Minibinder design against a putative crotonobetaine/carnitine-CoA ligase

The binder covered an exposed strand edge on a putative crotonobetaine/carnitine-CoA ligase from Enterobacteriaceae, together with the loops at either end of that strand and a largely hydrophobic patch beside it. All structures and outcomes described here were computed, and experiments might show different effects on binding.

The target sequence, which may be one domain of the protein, was: MDIVGGQHLRQMWDDLAGIYEDKTALIFESCAGEGQHFSYAALNREINHTANLFYSLGVRKGDNVALHLDNCPEFIFCWFGLAKIGAIVVPINARLLREESAWILQNSRTSLLVTSAPFYPMYRQTQQEGHTPLRHICLIGATFPVEEGVSHFHTLKAQQPDVLLYTPPLTPEDTAEILFTSGTTSRPKGVVITHYNLRFAGYYSAWQCALREDDVYLTVMPAFHIDCQCTAAMAAFSAGATFVLFEKYSARAFWDR

The starting binder, a minibinder of 63 residues, was: MSLFEKIKKKLEELIKDNPDIEEVVDIELDEDDKKIKIIPRSKDDKKARRVIRKIIKAIISVL

Predicted complex (target, then binder):
């Protein structure tokens, strides 16, 4: 008997896609109008494309990949895409500036970062200064030509098949995430989170909140925050419910005009 | 006022202006954990989907 169903996040997503199929899993809402909707099957395909993208960039089981992103569907794709190949997501608080974000890259020995156009200048400077292991930046939403050490996320993802190319053995005890928090010290500390930890948190939170597959569940916390991940996103997905993710910055900018 | 309090106030206004919403869904607010759960009352997905879209748009308007 496996109380963490599927044992690891690769199996979880494959099972969810098979069980729920075209049922809506994720709604992303921007300030621009109607949001993006992803069924369980469609979201699983996006996750697989993204896993293959990382594999094409040389990512293997046990490797760290950092994310410095505001709320977007690509956060979900990367989080679980990395998990499907046994790599480790390192979410960076989107509000952090160059010194603290560079320290996280150094401390986690991270050579690959996914970020978006607003954060690119900071990370390009970090990459070029050579004080961190950062060698490659994968950009979301950029329109300028690729440069050495930089690739465009959606261009690479579009080249990938929707069936996993790289399926190393996984166990629930494998690390899925390292989350850096503002601990009681002057430097953030990396908290190791396993596949089991995320699956258990999802099941427990879904049970505690009596989530049903027909429910629509959301939080106002950003995706890089543990509360959003464990008690909202994982809870909704574990129950086969619908998770809603908001584009907080774009909505505010649009409406404040 | 906190973001969650702004959302709560906006949802109360939406329901006041659209009382049929409570005939179609229940809305549960968890202020401590900052979670919102929208619970359809019936299997009529069309009406529930439209109401849920209204709720989501209301939340966006205060983000």
């Amino acid at each position: 008997m496996d109380i963490v169903g599927g044992q690891h996040l690769r199996q979880m997503w494959d099972d969810l896609a098979g069980i729920y199929e075209d049922k809506t899993a994720l709604i992303f809402e921007s300030c621009a109008g109607e949001g993006q909707h992803f069924s369980y099957a469609a979201l699983n395909r996006e996750i697989n494309h993204t896993a293959n993208l990382f594999y094409s960039l040389g990512v293997r089981k046990g490797d760290n990949v950092a994310l410095h992103l505001d709320n977007c569907p690509e956060f979900i794709f990367c989080w679980f895409g990395l998990a499907k190949i046994g790599a480790i997501v390192v979410p960076i608080n989107a509000r952090l500036l160059r010194e603290e974000s560079a320290w996280i890259l150094q401390n986690s020995r991270t050579s690959l970062l996914v970020t978006s156009a607003p954060f690119y200048p900071m990370y390009r400077q970090t990459q070029q200064e050579g004080h961190t292991p950062l060698r490659h930046i994968c950009l979301i939403g950029a329109t300028f030509p690729v440069e050495e050490g930089v690739s465009h996320f959606h261009t690479l993802k579009a080249q990938q098949p929707d069936v996993l190319l790289y399926t190393p053995p996984l166990t629930p005890e494998d690390t899925a995430e390292i989350l850096f928090t503002s601990g009681t010290t002057s430097r953030p500390k990396g908290v190791v989170i396993t596949h089991y930890n995320l699956r258990f948190a999802g099941y427990y939170s879904a049970w505690q909140c009596a989530l049903r597959e027909d429910d629509v569940y959301l939080t106002v916390m950003p995706a890089f925050h543990i509360d959003c991940q464990c008690t909202a996103a994982m809870a909704a997905f574990s129950a086969g419910a619908t998770f809603v993710l908001f584009e907080k910055y774009s909505a505010r900018a649009f409406w404040d005009r | 006022m906190s973001l969650f309090e702004k959302i709560k106030k906006k949802l109360e206004e939406l329901i006041k202006d659209n009382p049929d919403i409570e005939e179609v869904v229940d809305i549960e607010l968890d202020e401590d954990d900052k979670k919102i759960k929208i619970i359809p009352r019936s299997k009529d997905d069309k009406k529930a989907r439209r109401v849920i879209r209204k709720i989501i748009k209301a939340i966006i308007s205060v983000l």

In the starting model, the binder's second strand ran along target residues V216 to T219. Binder I36 and I38 made backbone hydrogen bonds with target L218 and V216, while the side chains of binder K35 and K37 reached toward target Y217 and its neighbors. The binder's third helix laid I52, I56, I59 and I60 over target V216, L218, V244, F246 and E29, and its first helix touched target V220 through L3. A script chose the substitutions, which always refer to binder positions. Each variant was made from the running best and compared with it, beginning with the starting design.

K37Y with L63I was predicted to destabilize the complex severely. Binder K37, on the second strand, had hydrogen-bonded to the backbone of target C209 and lain along L211, D215 and Y217. Binder L63, at the chain end, had touched target F246. The variant could not be placed on the target with confidence, so its contacts were unknown. A rigid tyrosine may be a poor replacement for a flexible lysine whose amino group can reach a backbone carbonyl, but the two substitutions were not separated. Neither was kept.

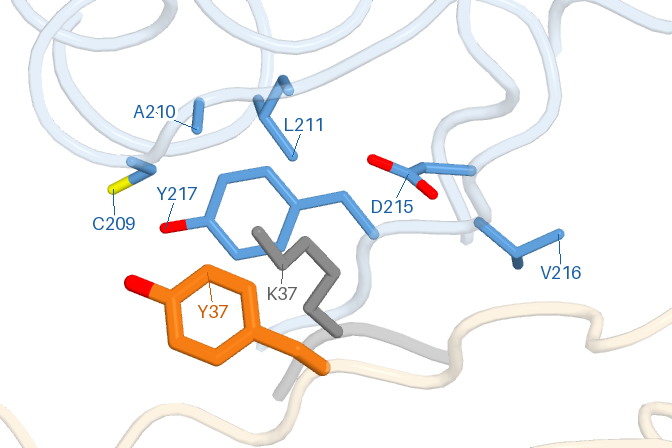
K37Y near target C209, L211, D215 and Y217, with the old side chain in gray, the new one in orange and target residues in blue. In every panel, a dashed line is a polar contact in that particular model; only those that persist from model to model count as bonds in the text.

I38V left the predicted stability about the same. The smaller valine preserved the backbone pairing with target V216 but gave up the side-chain contact with it. Binder K35 also lost contact with target T219, and binder I59 with target L218. Both isoleucine and valine are β-branched and suit a strand, so the pairing seemed to matter more here than the extra carbon. The starting design remained the running best.

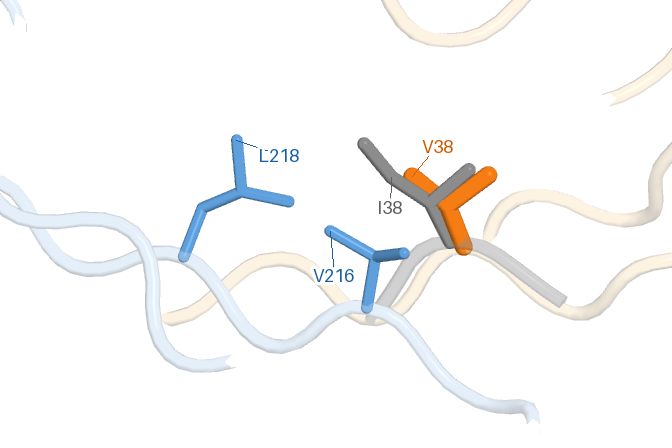
I38V beside target V216 and L218.

For I7M with I39F, the prediction was a strongly destabilized complex. Binder I7, in the first helix, had only grazed target V220, and binder I39, on the second strand, had only grazed target D215. No reliable pose emerged for the variant, and such faint starting contacts did not explain so large a loss. The pair was discarded.

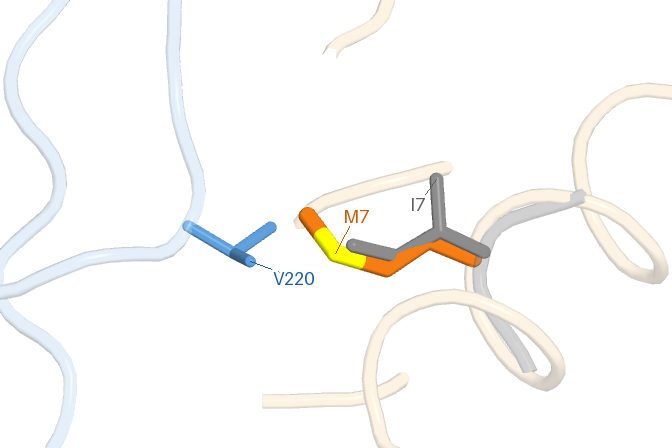
I7M near target V220, with the variant overlaid on the earlier design's pose.

I60L was predicted to stabilize the complex. In the third helix, leucine touched the same target residues as isoleucine had, E29 and F246, and the gains appeared elsewhere. Binder I56 reached target F246, binder K57 formed a salt bridge with target E29, and binder K34 met target A253. Leucine branches farther from the backbone and generally suits a helix better, which may have let this helix settle more closely against the target. The variant became the running best.

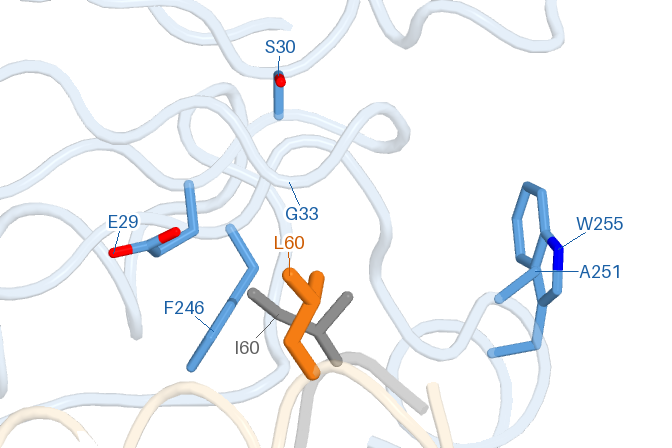
I60L with target E29, S30, G33 and F246 among the surrounding residues.

Combining K35Y and L60P brought no appreciable change in predicted stability. Binder K35 had stretched across target Y217, T219, T231 and A232 and hydrogen-bonded to T231, whereas tyrosine touched only Y217. Proline at position 60 held on to target F246 but lost E29. Binder L63 gained target V220, and binder K34 lost target A253. The contacts did not explain why these losses cost so little, although a proline so near the chain end may disturb less helix than one in the middle. Neither substitution was carried forward.

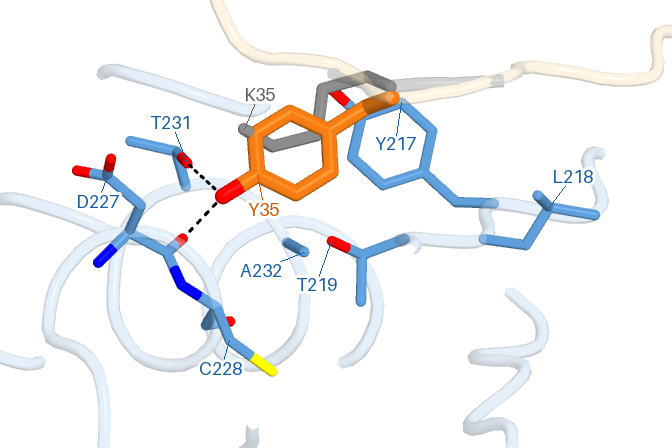
K35Y among target Y217, T219, T231 and A232.

Together, L3T, K35N and I39T were predicted to stabilize the complex. In the first helix, T3 exchanged the leucine's contact with target V220 for a contact and hydrogen bond with target S250. On the second strand, N35 stayed against target Y217 and hydrogen-bonded to Y217, T219 and T231, including the backbone of T231. T39 hydrogen-bonded to target D215, which isoleucine had only brushed. Binder I7 and L63 now touched target V220 and binder D33 touched target T231, while binder K34 lost its backbone bond to target T219 and binder I38 lost its side-chain contact with target V216. Each new side chain was small and polar and found a polar partner, a plausible source of the gain, though none could be credited alone. All three entered the running best.

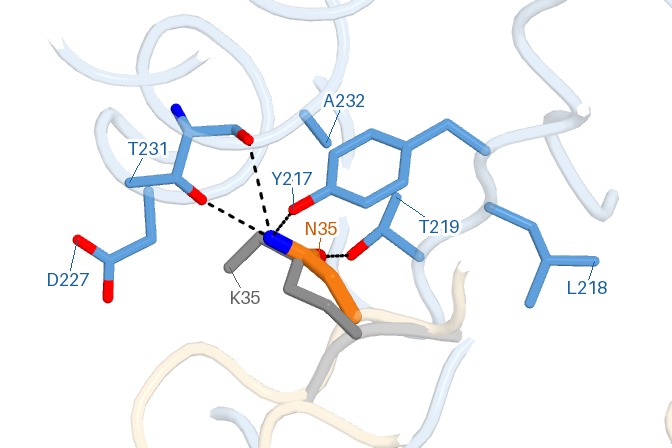
K35N among target Y217, T219, T231 and A232.

The variant carrying F4Y, I36V and I56L was predicted to be about as stable as the running best. Binder F4, in the first helix, had skimmed target V220, and tyrosine made no lasting contact. V36 preserved both the backbone pairing and the side-chain contact with target L218. L56 kept target E29, V244 and F246 and added I27. Elsewhere, binder T3 gained target V220 and binder K34 gained backbone bonds to target T219 and V220, but the contacts of binder I7 with V220 and binder D33 with T231 disappeared, as did the backbone bond from binder L63 to target K248. These gains and losses may have offset one another, and the substitutions were not kept.

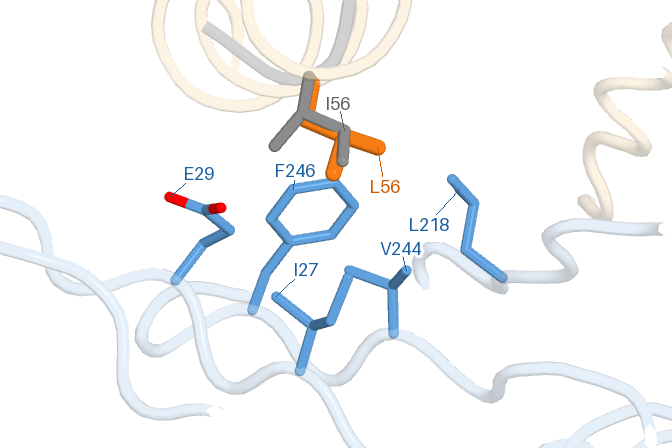
I56L facing target I27, E29, L218, V244 and F246.

K57R had essentially no predicted effect on stability. Binder K57, in the third helix, had made a salt bridge with target E29 and a hydrogen bond to the backbone of target G33. Arginine carried the same charge but held neither interaction. This suggested that the salt bridge contributed little, as is common for ion pairs exposed to water. Lysine stayed in the running best.

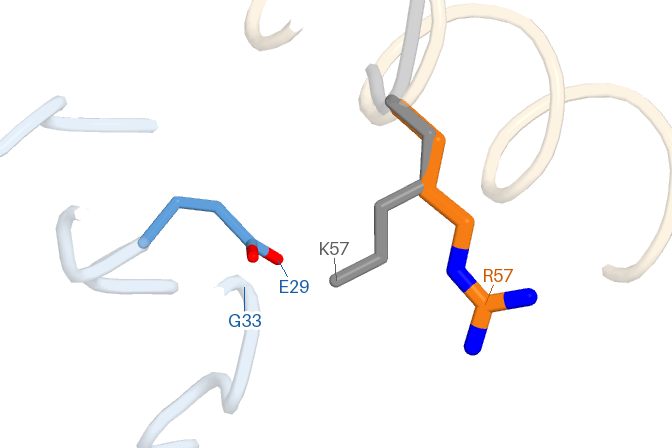
K57R near target E29 and G33.

A large predicted destabilization followed from N35L, T39Y and K57S. The variant had no trustworthy pose, so only the former contacts could guide an explanation. Leucine could not supply the side-chain hydrogen bonds of binder N35 to target Y217, T219 and T231. Tyrosine was much bulkier than the threonine that had bonded to target D215, and serine removed the charge facing target E29. Since K57R had shed that salt bridge without penalty, the two strand substitutions were the likelier causes, though neither was isolated. All three were dropped.

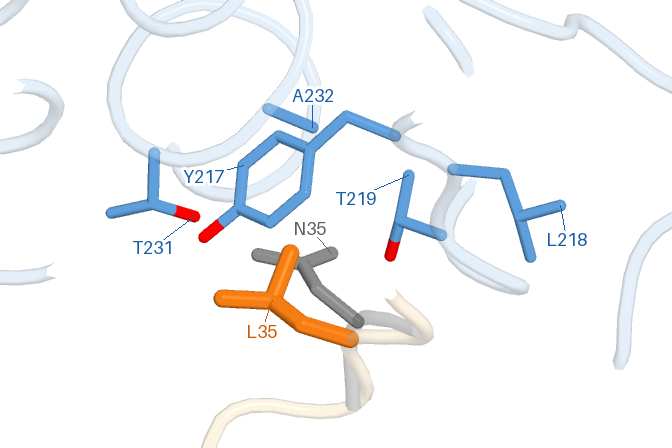
N35L surrounded by target Y217, T219, T231 and A232.

With V25I, the complex was predicted to be neither more nor less stable to any clear degree. Position 25 lay on the binder's first strand, and neither side chain made a persistent contact with the target. A conservative change away from the interface had little to act on, and valine was retained.

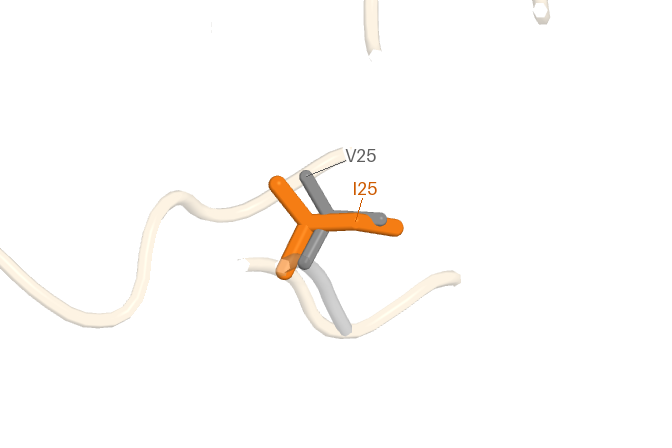
V25I, with no target residue close enough to be drawn.

D30F with I38V was predicted to stabilize the complex. Binder D30, on the first strand, had hardly reached target C209, whereas phenylalanine rested against both C209 and Y217. V38 maintained the backbone pairing with target V216. Binder K34 gained a backbone bond with target V220, while binder P40 lost contact with target D214 and binder I59 with target L218. An aromatic ring is better suited than a carboxylate to covering a cysteine and a tyrosine. Because I38V alone had been neutral, F30 was the likelier source of the gain, although that comparison came from an earlier background. Both substitutions joined the running best.

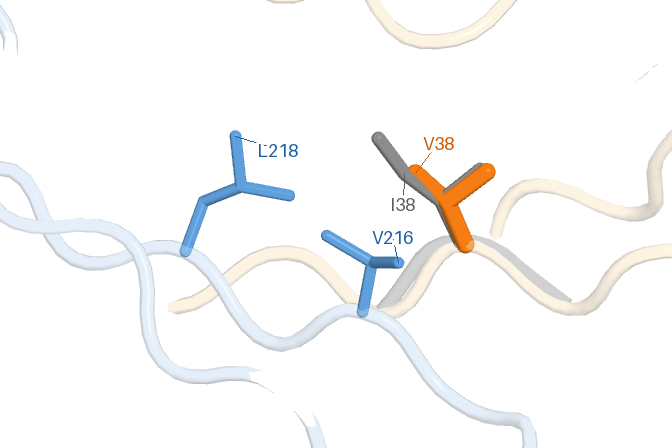
I38V next to target V216 and L218.

K34G made no real difference to predicted stability. Glycine lost the lysine's contact with target M221 but kept the backbone hydrogen bond with target V220. This end of the second strand appeared to work mainly through its main chain. The running best kept K34.

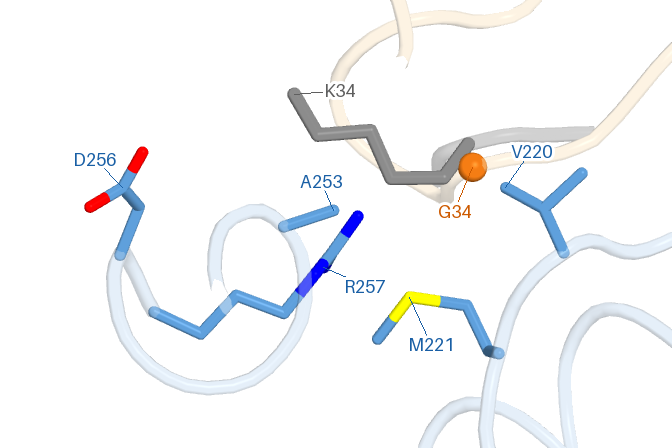
K34G near target V220, M221 and A253.

I7F was predicted to destabilize the complex. The phenylalanine still touched target V220 and also reached S250, so a loss of contact did not explain the result. The larger ring may have crowded the area where binder T3 met target S250, or fitted poorly within the binder itself. Isoleucine was retained.

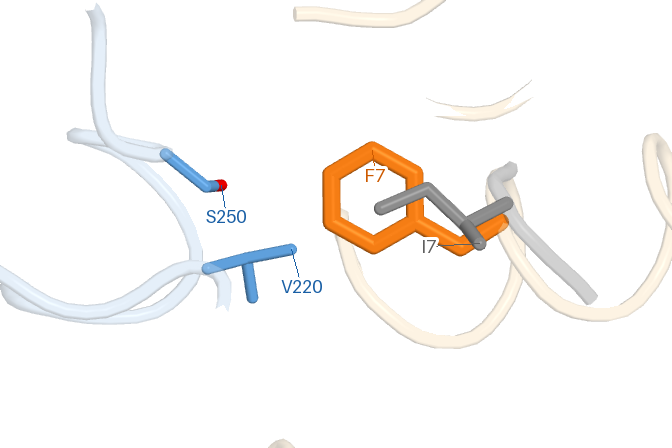
I7F beside target V220 and S250.

F30L, I36Q and V38Y together were predicted to destabilize the complex greatly, and the modelled pose was too uncertain to interpret. The variant removed the binder ring that had covered target C209 and Y217. It also put a polar glutamine where binder I36 had lain against target L218, and a bulky tyrosine where binder V38 had paired with target V216. Replacing both β-branched residues may have upset the strand pairing, but the loss could not be assigned to any one substitution. None was kept.

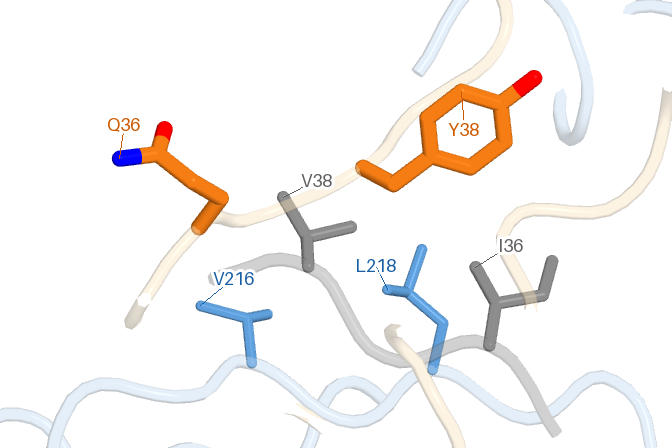
V38Y and I36Q opposite target V216 and L218.

Predicted stability held roughly level with E31P, R53I and K57R. Binder position 31, in a loop, and position 53, in the third helix, had no sustained contact with the target before or after. R57 hydrogen-bonded to the backbone of target G33, which lysine only brushed in this running best. That peripheral bond brought no evident benefit, and the variant was set aside.

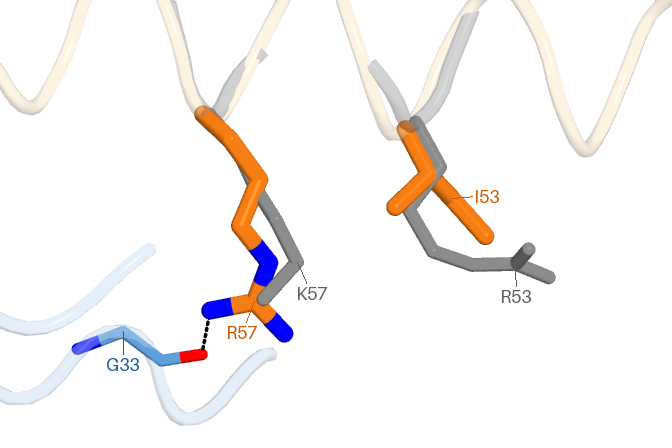
K57R and R53I, shown with target G33.

D33H was predicted to leave the complex about as stable as before. In the loop leading into the binder's second strand, histidine touched target T231 just as aspartate had. The contact therefore seemed not to need a negative charge. Aspartate remained in the running best.

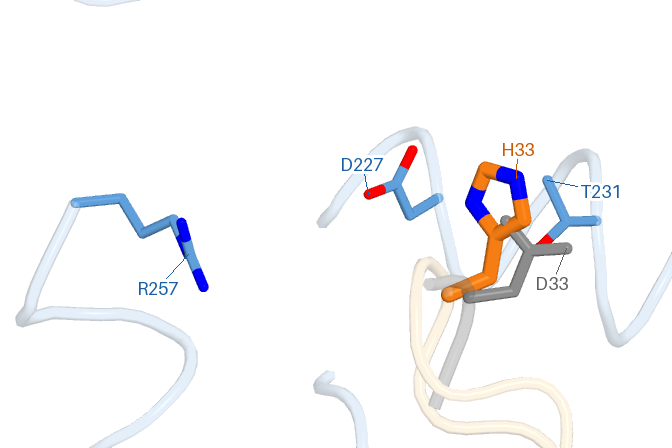
D33H near target D227, T231 and R257.

The combination of K34G, K57R and S61N was likewise neutral for predicted stability. G34 again kept the backbone bond with target V220 and lost the contact with M221. R57 only skimmed target G33, as lysine had, and position 61 in the third helix stayed clear of the target as either serine or asparagine. With so little altered at the interface, the outcome matched that of K34G alone, and the running best was unchanged.

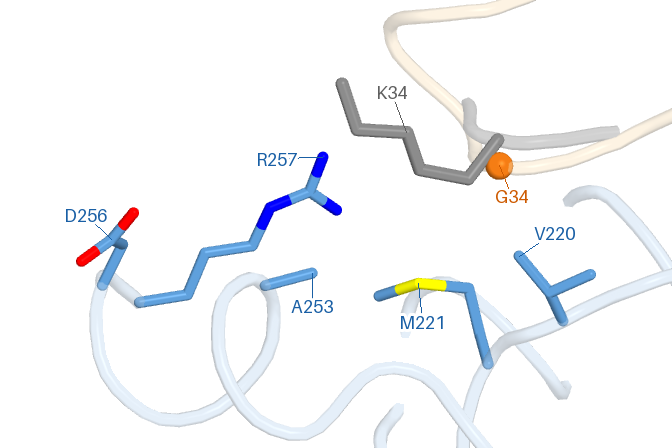
K34G with target V220, M221 and A253 nearby.

D33H, K34G and I56M produced no clear shift in predicted stability. H33 maintained the contact with target T231. G34 lost target M221, kept its backbone bond with V220 and added one to T219. M56 covered target E29, V244 and F246 just as isoleucine had, suggesting that this site accepted hydrophobic side chains of similar size and different shapes. These substitutions were not adopted.

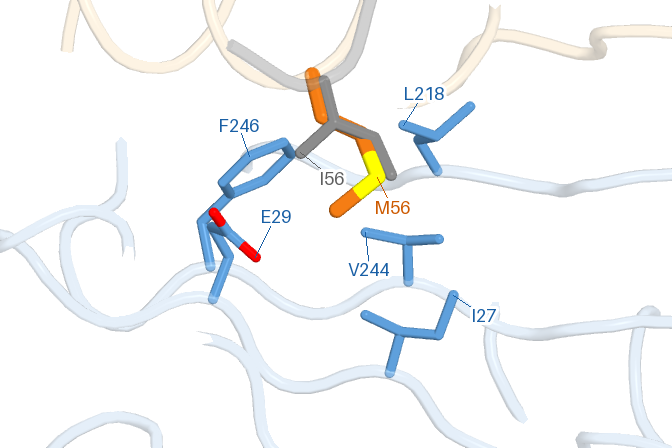
I56M facing target I27, E29, L218, V244 and F246.

The best design overall carried L3T, D30F, K35N, I38V, I39T and I60L. It was predicted to form a far more stable complex than the starting design, and its interface was modelled with confidence.

Its sequence was: MSTFEKIKKKLEELIKDNPDIEEVVDIELFEDDKNIKVTPRSKDDKKARRVIRKIIKAILSVL

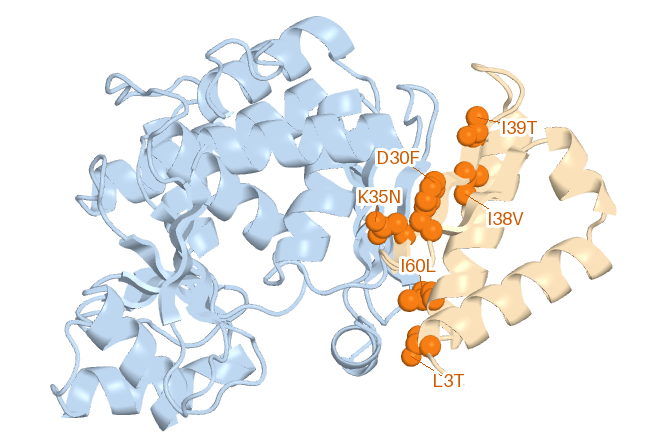
The whole final complex, with the target in pale blue, the binder in pale orange and the side chains that differ from the start as orange spheres.

The predictions favored a binder that paired its backbone with target V216, L218 and V220 through positions 38, 36 and 34. Isoleucine or valine suited 36 and 38, while the side chain at 34 was dispensable. Along the same strand, the favored design had asparagine at 35 for target Y217, T219 and T231, lysine at 37 for the backbone of target C209 and A210, and threonine at 39 for target D215. It also placed phenylalanine at 30 over target C209 and Y217, and threonine at 3 beside target S250. The patch around target V244 and F246 favored medium-sized hydrophobic side chains, with isoleucine, leucine or methionine at 56 and leucine over isoleucine at 60, supported by binder I59 and L63. Binder I52 covered target V216 nearby.

The predictions argued against phenylalanine at binder position 7, where isoleucine met target V220. They also suggested avoiding aromatic residues at 37, 38 and 39, leucine at 35 and glutamine at 36, although each of these appeared only alongside other substitutions in strongly destabilized variants. The changes tried at binder positions 25, 31, 33, 53 and 61, and arginine at 57, offered no predicted gain.